The target is 50S ribosomal protein L23 from Apibacter, a component of the large ribosomal subunit; the sequence used may cover just one domain.

Target sequence: MSVLVRPIISEKANDVAEKRNRFTFLVNPRASKAEIKRAVEQAYGVQVTAVRTLISAPVVKTKYTKTGLQVAKSNKLKKAMVDVKEGQAIDVFGTI

Its binding site centres on a strand carrying Leu54, Ile55 and Ser56, with Met81 alongside. Lysines and arginines surround this patch, and a loop extends from it through Pro58 to Leu69 and Val71. The starting design is a helical minibinder of 86 residues that meets the site mainly with its first and third helices.

Starting sequence: SEEEIFEEIVEDHLISFLDAADEETDISLEEFVKTLNEDQVLYVAAMALLNIEDSKDDPEDYSKFTRFHDTLIKAWEEEKERRANQ

Here is the predicted structure of the unmutated complex.
Amino acid sequence: MSVLVRPIISEKANDVAEKRNRFTFLVNPRASKAEIKRAVEQAYGVQVTAVRTLISAPVVKTKYTKTGLQVAKSNKLKKAMVDVKEGQAIDVFGTI
Amino acid sequence: SEEEIFEEIVEDHLISFLDAADEETDISLEEFVKTLNEDQVLYVAAMALLNIEDSKDDPEDYSKFTRFHDTLIKAWEEEKERRANQ
């Protein structure tokens, strides 16, 4: 059962990597921050200084009702933004 | 699509709010909310609620997402009042 699904490679992800030494991964939705930190440190040999996670659900429909907000979603996705120690970097193109 | 672009904008505001909370920097949502219609505010609130639920076992994240949600609601109530007075 893999904690890291894959790195997210995009123009925005590359920009935050250069500006904040922050690398973005798609991760198992059940993975904890501690599991993500450990997995990244083991996979890339770096020291992780912070992990942020965010549920990124592809919301099919949103509908407001008098009883509250209704959200139709099919697949939860979890993104992890991983800050790496200054002076280290992850080459997401060069691994795997 | 325009929906995917808005979804990314919302994610960016959530991430920026988390970063600001860690740095003890205030970020208000008042200017953001001024750009939104009611359906868009409800989407942002739904995303905040999903992240609150996901973080229920992580007290720090739970608190940060809850603060985001409460800040959003306060900003939206003030904006609704502003629009009503125009």

All structures and outcomes here are computed, not measured, and each change in binding reflects how a structure prediction model rates the interface. Every substitution is made in the binder, on the best design so far, called the template.

What happens with Asn51→Val, in the third helix?

Result: the variant scores below the template. Asn51 rests against the target's Ile55 and hydrogen-bonds to its backbone, whereas valine only touches the target's Leu54. Valine's side chain cannot form that bond, which probably explains the loss, so asparagine stays.

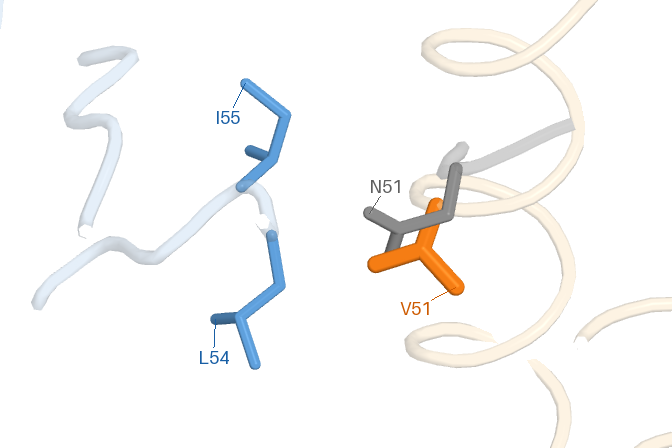
Asn51→Val beside Leu54 and Ile55, with the old side chain gray, the new one orange and target residues blue. In every panel, a dashed line is a polar contact in that particular model; a bond that most other predictions lack is treated as absent in the text.

How does Asp12→Glu, in the first helix, fare?

Result: it ranks level with the template. Both acids form a salt bridge with the target's Lys12. The longer glutamate also lies against the lysine, to no evident benefit, and is not kept.

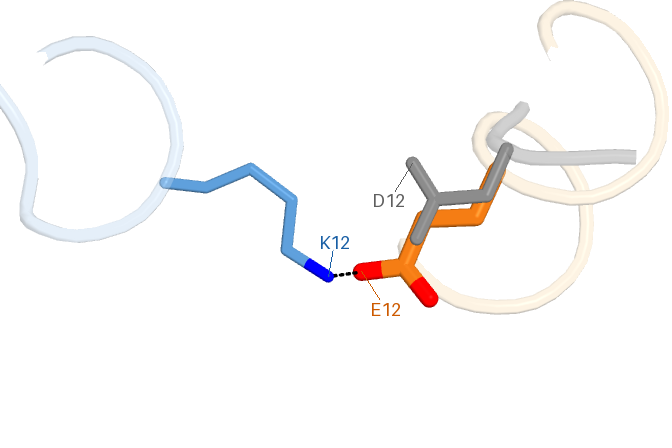
Asp12→Glu beside the target's Lys12.

What does Asn51→His do?

Result: the modelled interaction is about as strong as before, and the template stands. Histidine retains the packing and backbone hydrogen bond at the target's Ile55, and also reaches Leu54. Set beside valine, this suggests that hydrogen bonding is what counts here.

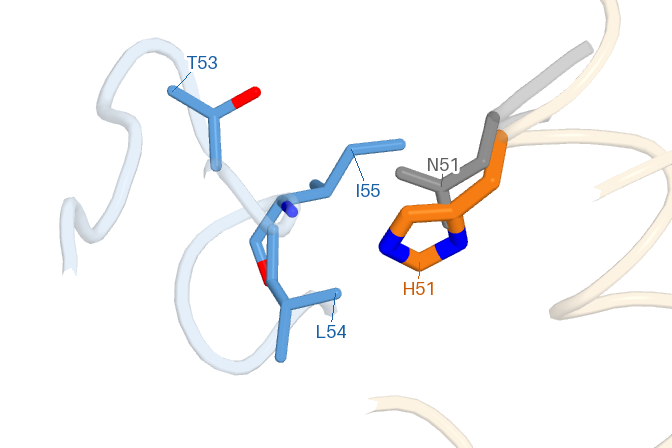
Asn51→His with the target's Thr53, Leu54 and Ile55.

And Leu14→Arg, in the first helix?

Result: the variant is predicted to bind worse and is dropped. Arginine touches the target's Leu54 as leucine does, but the pose shifts. The binder's Glu11 and Ile15 come away from Leu54, and Ile15 also loses the target's Met81. A long, charged side chain probably fits poorly against this hydrophobic patch.

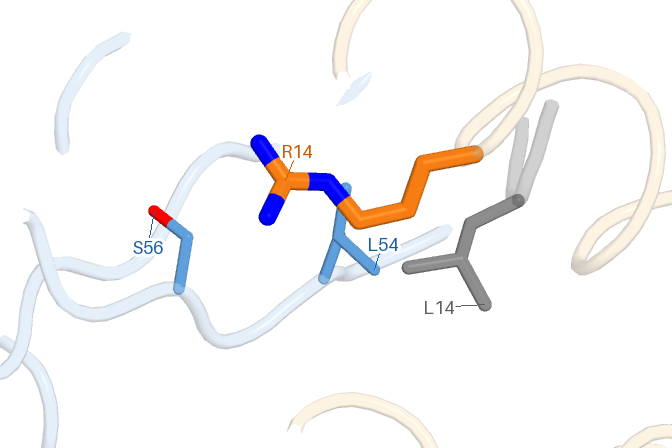
Leu14→Arg near the target's Leu54 and Ser56, with the old binder laid onto the new pose.

What follows from Glu7→Arg, earlier in that helix?

Result: the variant scores above the template and replaces it. Glu7 has no steady target contact, while arginine lies against the target's Pro58. Elsewhere, the binder's Tyr43 gains a hydrogen bond to the target's Ala57 backbone and packs against Val60, and the binder's Leu42 meets the target's Leu69. The gain may come from this closer fit along the loop.

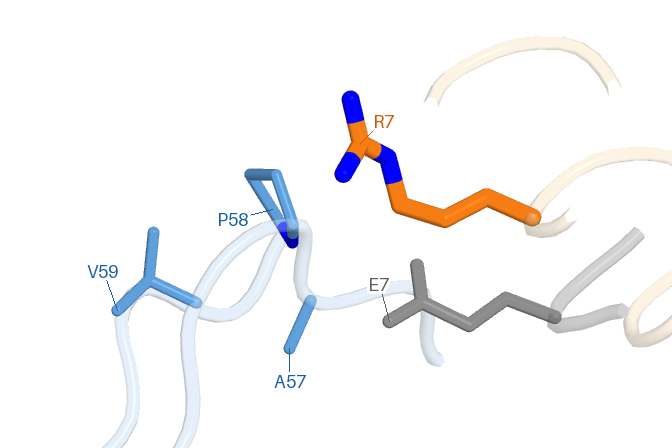
Glu7→Arg with the target's Ala57, Pro58 and Val59.

How does the interface respond to Glu11→Trp, also in the first helix?

Result: the modelled interaction gets much weaker, so glutamate stays. Glu11 packs against the target's Leu54, hydrogen-bonds to Ser56 and forms a salt bridge with Lys79. Tryptophan touches Leu54, Lys79 and Met81 but makes neither polar link. The binder's Lys64 also ends up near the like-charged target Arg52. Either bulk or the lost bonds could be responsible.

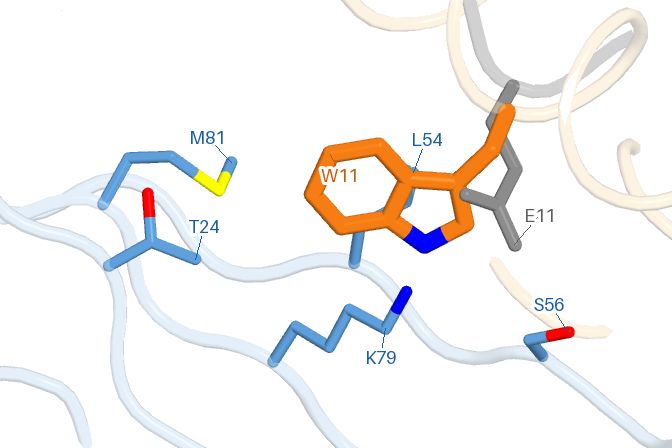
Glu11→Trp among the target's Thr24, Leu54, Ser56, Lys79 and Met81.

What about Glu11→Ile?

Result: this variant scores about the same as the template and is not adopted. Isoleucine rests on the target's Leu54 and Ser56, with no hydrogen bond or salt bridge. Since compact packing can apparently stand in for those links, tryptophan's size is its likelier problem.

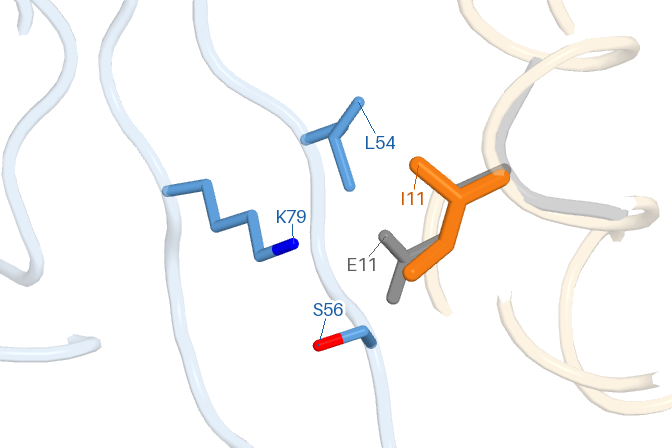
Glu11→Ile with the target's Leu54, Ser56 and Lys79.

What comes of Asp22→Glu, in the loop after the first helix?

Result: predicted binding is essentially unchanged, and aspartate remains. In this template Asp22 only grazes the target's Arg20 and Arg22, and glutamate finds no lasting partner, so little seems to be at stake.

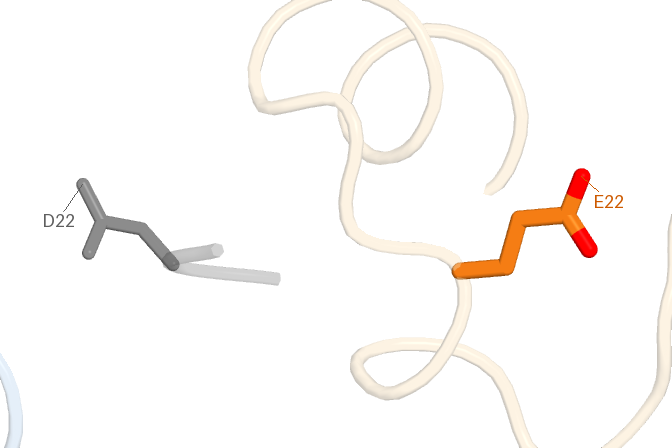
Asp22→Glu with the old binder laid onto the new pose and no target residue close enough to draw.

Where does Asp54→Glu, in the third helix, rank?

Result: alongside the template, which is retained. Both acids pack against the target's Ile55, but the salt bridge moves from Lys78 to Lys76. With several lysines nearby, the longer acid appears to trade one partner for another.

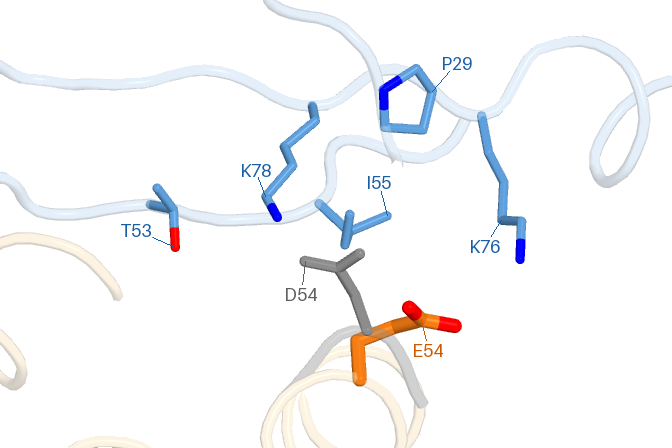
Asp54→Glu with the target's Pro29, Thr53, Ile55, Lys76 and Lys78.

What is the effect of Leu42→Ala, in the same helix?

Result: the score hardly moves, and the template is unchanged. Alanine gives up leucine's contact with the target's Leu69, and the binder's Leu49 and Leu50 lose the target's Val71. These outer loop contacts seem to contribute little.

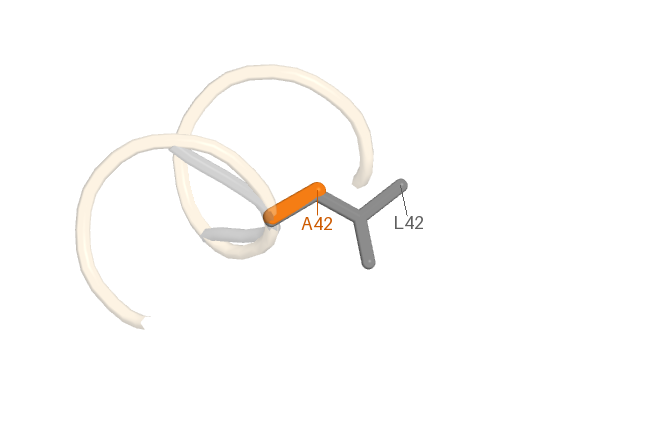
Leu42→Ala with the old binder laid onto the new pose and no target residue within drawing range.

How does Asp54→Ala compare?

Result: it ties with the template and is set aside. Alanine still touches the target's Ile55 but cannot pair with Lys78. The salt bridge therefore looks dispensable, while packing against Ile55 is common to every residue tried here.

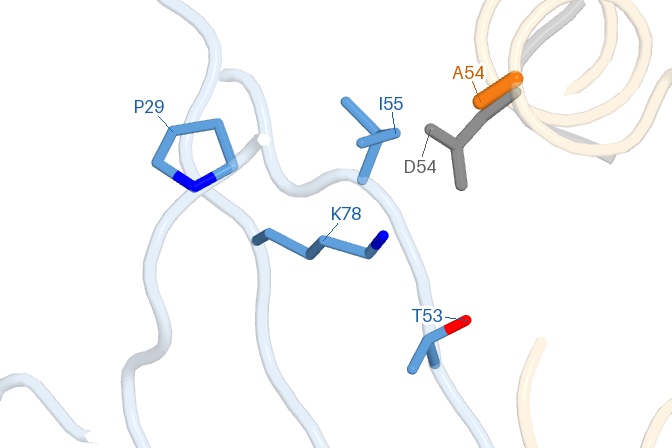
Asp54→Ala with the target's Pro29, Thr53, Ile55 and Lys78.

What does Glu23→Leu, in the second helix, bring?

Result: no real change in predicted binding, so it is not kept. Glutamate just brushes the target's Arg20, and leucine makes no steady contact. A hydrophobic side chain presumably offers little where it has nothing to rest on.

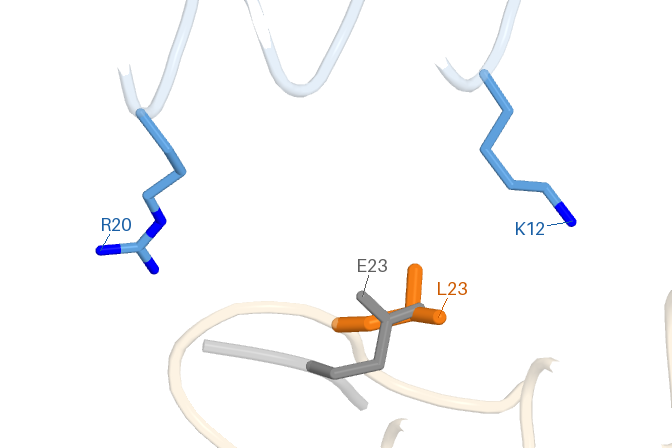
Glu23→Leu near the target's Lys12 and Arg20.

And Leu49→Met, in the third helix?

Result: the variant ranks about even with the template, and leucine stays. Leu49 packs against the target's Leu69 and Val71, while the more flexible methionine holds neither. Again, this part of the loop appears optional.

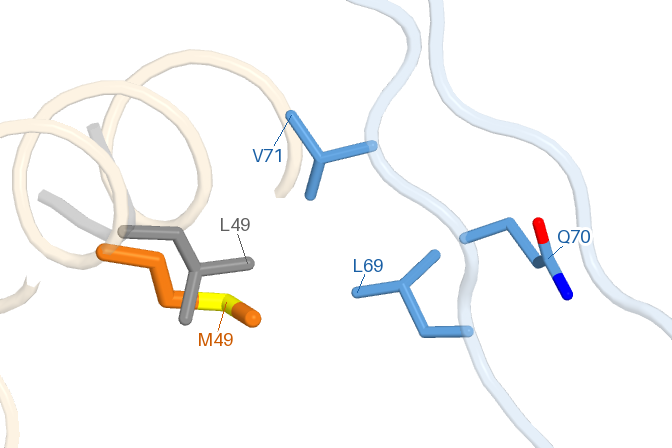
Leu49→Met with the target's Leu69, Gln70 and Val71.

What happens with Asp19→Glu, in the first helix?

Result: the modelled interaction holds steady, and the template stands. Both acids form salt bridges with the target's Arg22 and Arg52, and glutamate also packs against Arg52. These long, flexible arginines can probably adjust to either length of acid.

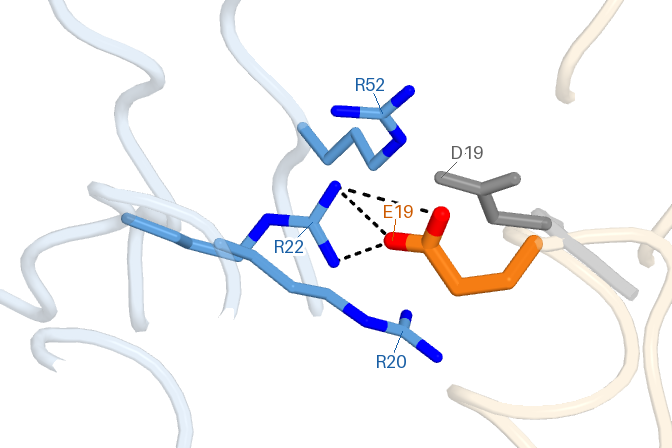
Asp19→Glu facing the target's Arg20, Arg22 and Arg52.

How does Arg7→Thr fare?

Result: it scores on a par with the template, which keeps arginine. Threonine only skims the target's Ser56 and Pro58, so arginine's firmer contact with Pro58 does not seem necessary for the earlier gain.

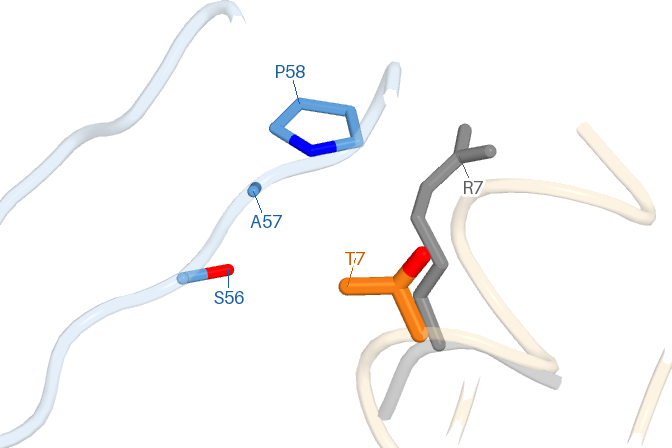
Arg7→Thr with the target's Ser56, Ala57 and Pro58.

What does Leu42→Phe do?

Result: the ranking is much the same, and the substitution is not carried forward. Phenylalanine packs against the target's Tyr64 instead of Leu69. With small, medium and aromatic side chains all comparable, this position looks permissive.

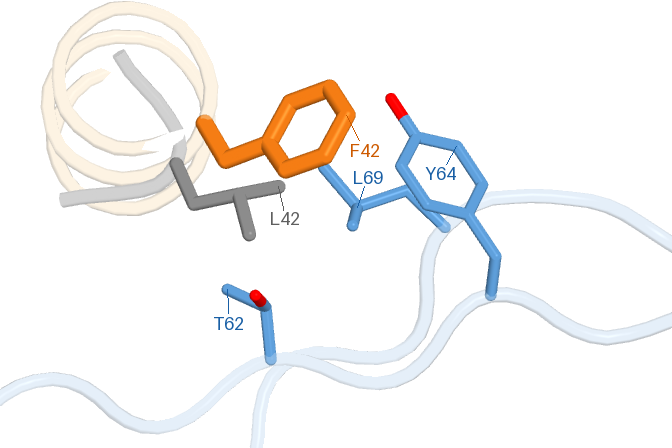
Leu42→Phe with the target's Thr62, Tyr64 and Leu69.

What about Arg7→Ala?

Result: the variant is predicted to bind about as well as the template, so arginine remains. Alanine also touches the target's Pro58, and the binder's Glu24 gains salt bridges with the target's Arg20 and Arg22. Since arginine, threonine and alanine perform alike, the earlier gain may owe more to removing glutamate than to adding arginine.

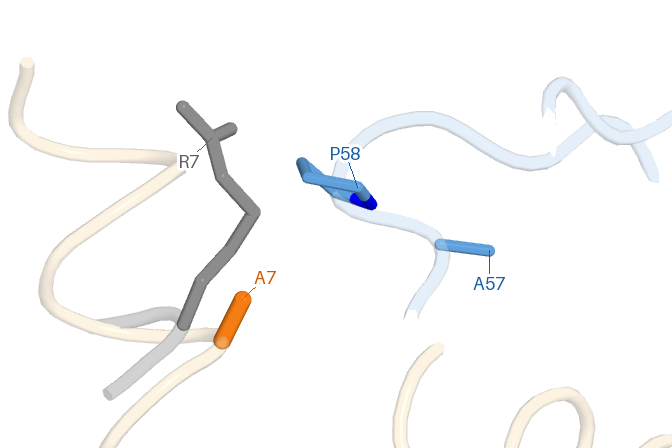
Arg7→Ala beside the target's Ala57 and Pro58.

What comes of Phe6→Leu, in the first helix?

Result: the variant ranks higher and becomes the template. Neither side chain contacts the target steadily. Elsewhere, the binder's Glu11 gains packing against the target's Lys79, and the binder's Asn51 meets the target's Leu54 while Leu14 loses it. The smaller residue may let the helices settle differently, but the contacts do not clearly explain the gain.

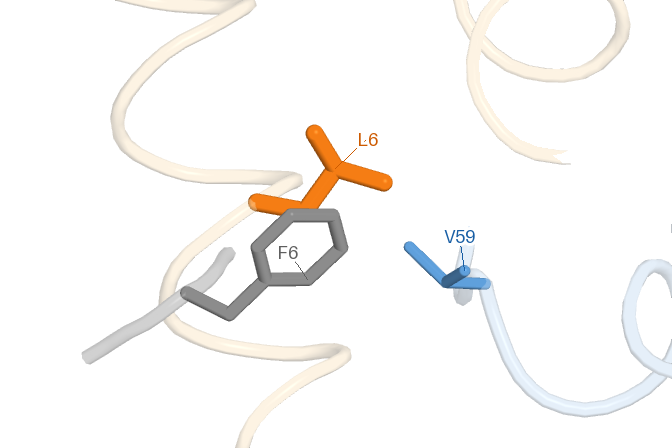
Phe6→Leu near the target's Val59.

How does Ile15→Glu, in the same helix, compare?

Result: its score is close to the template's, and isoleucine stays. Ile15 packs against the target's Leu54 and Met81. Glutamate keeps Met81, loses Leu54 and forms a salt bridge with the target's Lys12, which may offset the lost packing.

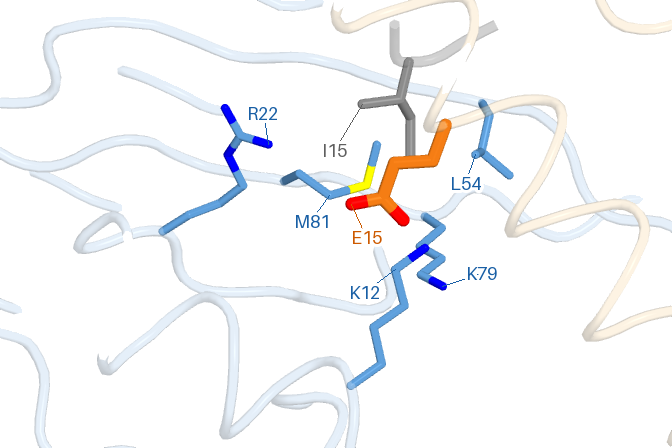
Ile15→Glu among the target's Lys12, Arg22, Leu54, Lys79 and Met81.

The best design overall carries Phe6→Leu/Glu7→Arg. It ranks far above the starting design, and its interface is predicted with confidence.

Final sequence: SEEEILREIVEDHLISFLDAADEETDISLEEFVKTLNEDQVLYVAAMALLNIEDSKDDPEDYSKFTRFHDTLIKAWEEEKERRANQ

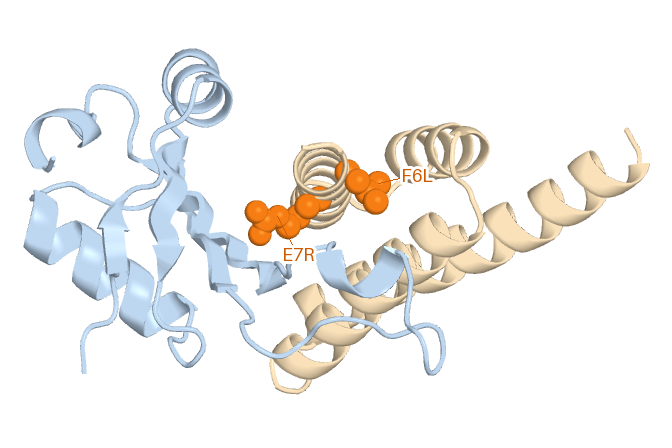
The final complex, with the target pale blue, the binder pale orange and side chains that differ from the start as orange spheres.

The predictions favor a binder that fits closely along the target's strand from Leu54 to Ser56. Binder position 51 is best served by a hydrogen-bonding residue, asparagine or histidine, facing the Ile55 backbone. Position 11 takes glutamate or isoleucine, position 14 prefers leucine to arginine, and position 15 accepts isoleucine or glutamate against the target's Met81. Nearby, leucine is favored at binder position 6, and arginine, threonine or alanine at 7.

Around this centre, acids at binder positions 12, 19, 58 and 61 meet the target's lysines and arginines, although their charge is never removed to test its worth. Binder positions 22, 23, 42, 49 and 54 tolerate the substitutions tried. The choices to avoid in the binder, by these predictions, are valine at 51, arginine at 14, glutamate at 7 and, above all, bulky tryptophan at 11.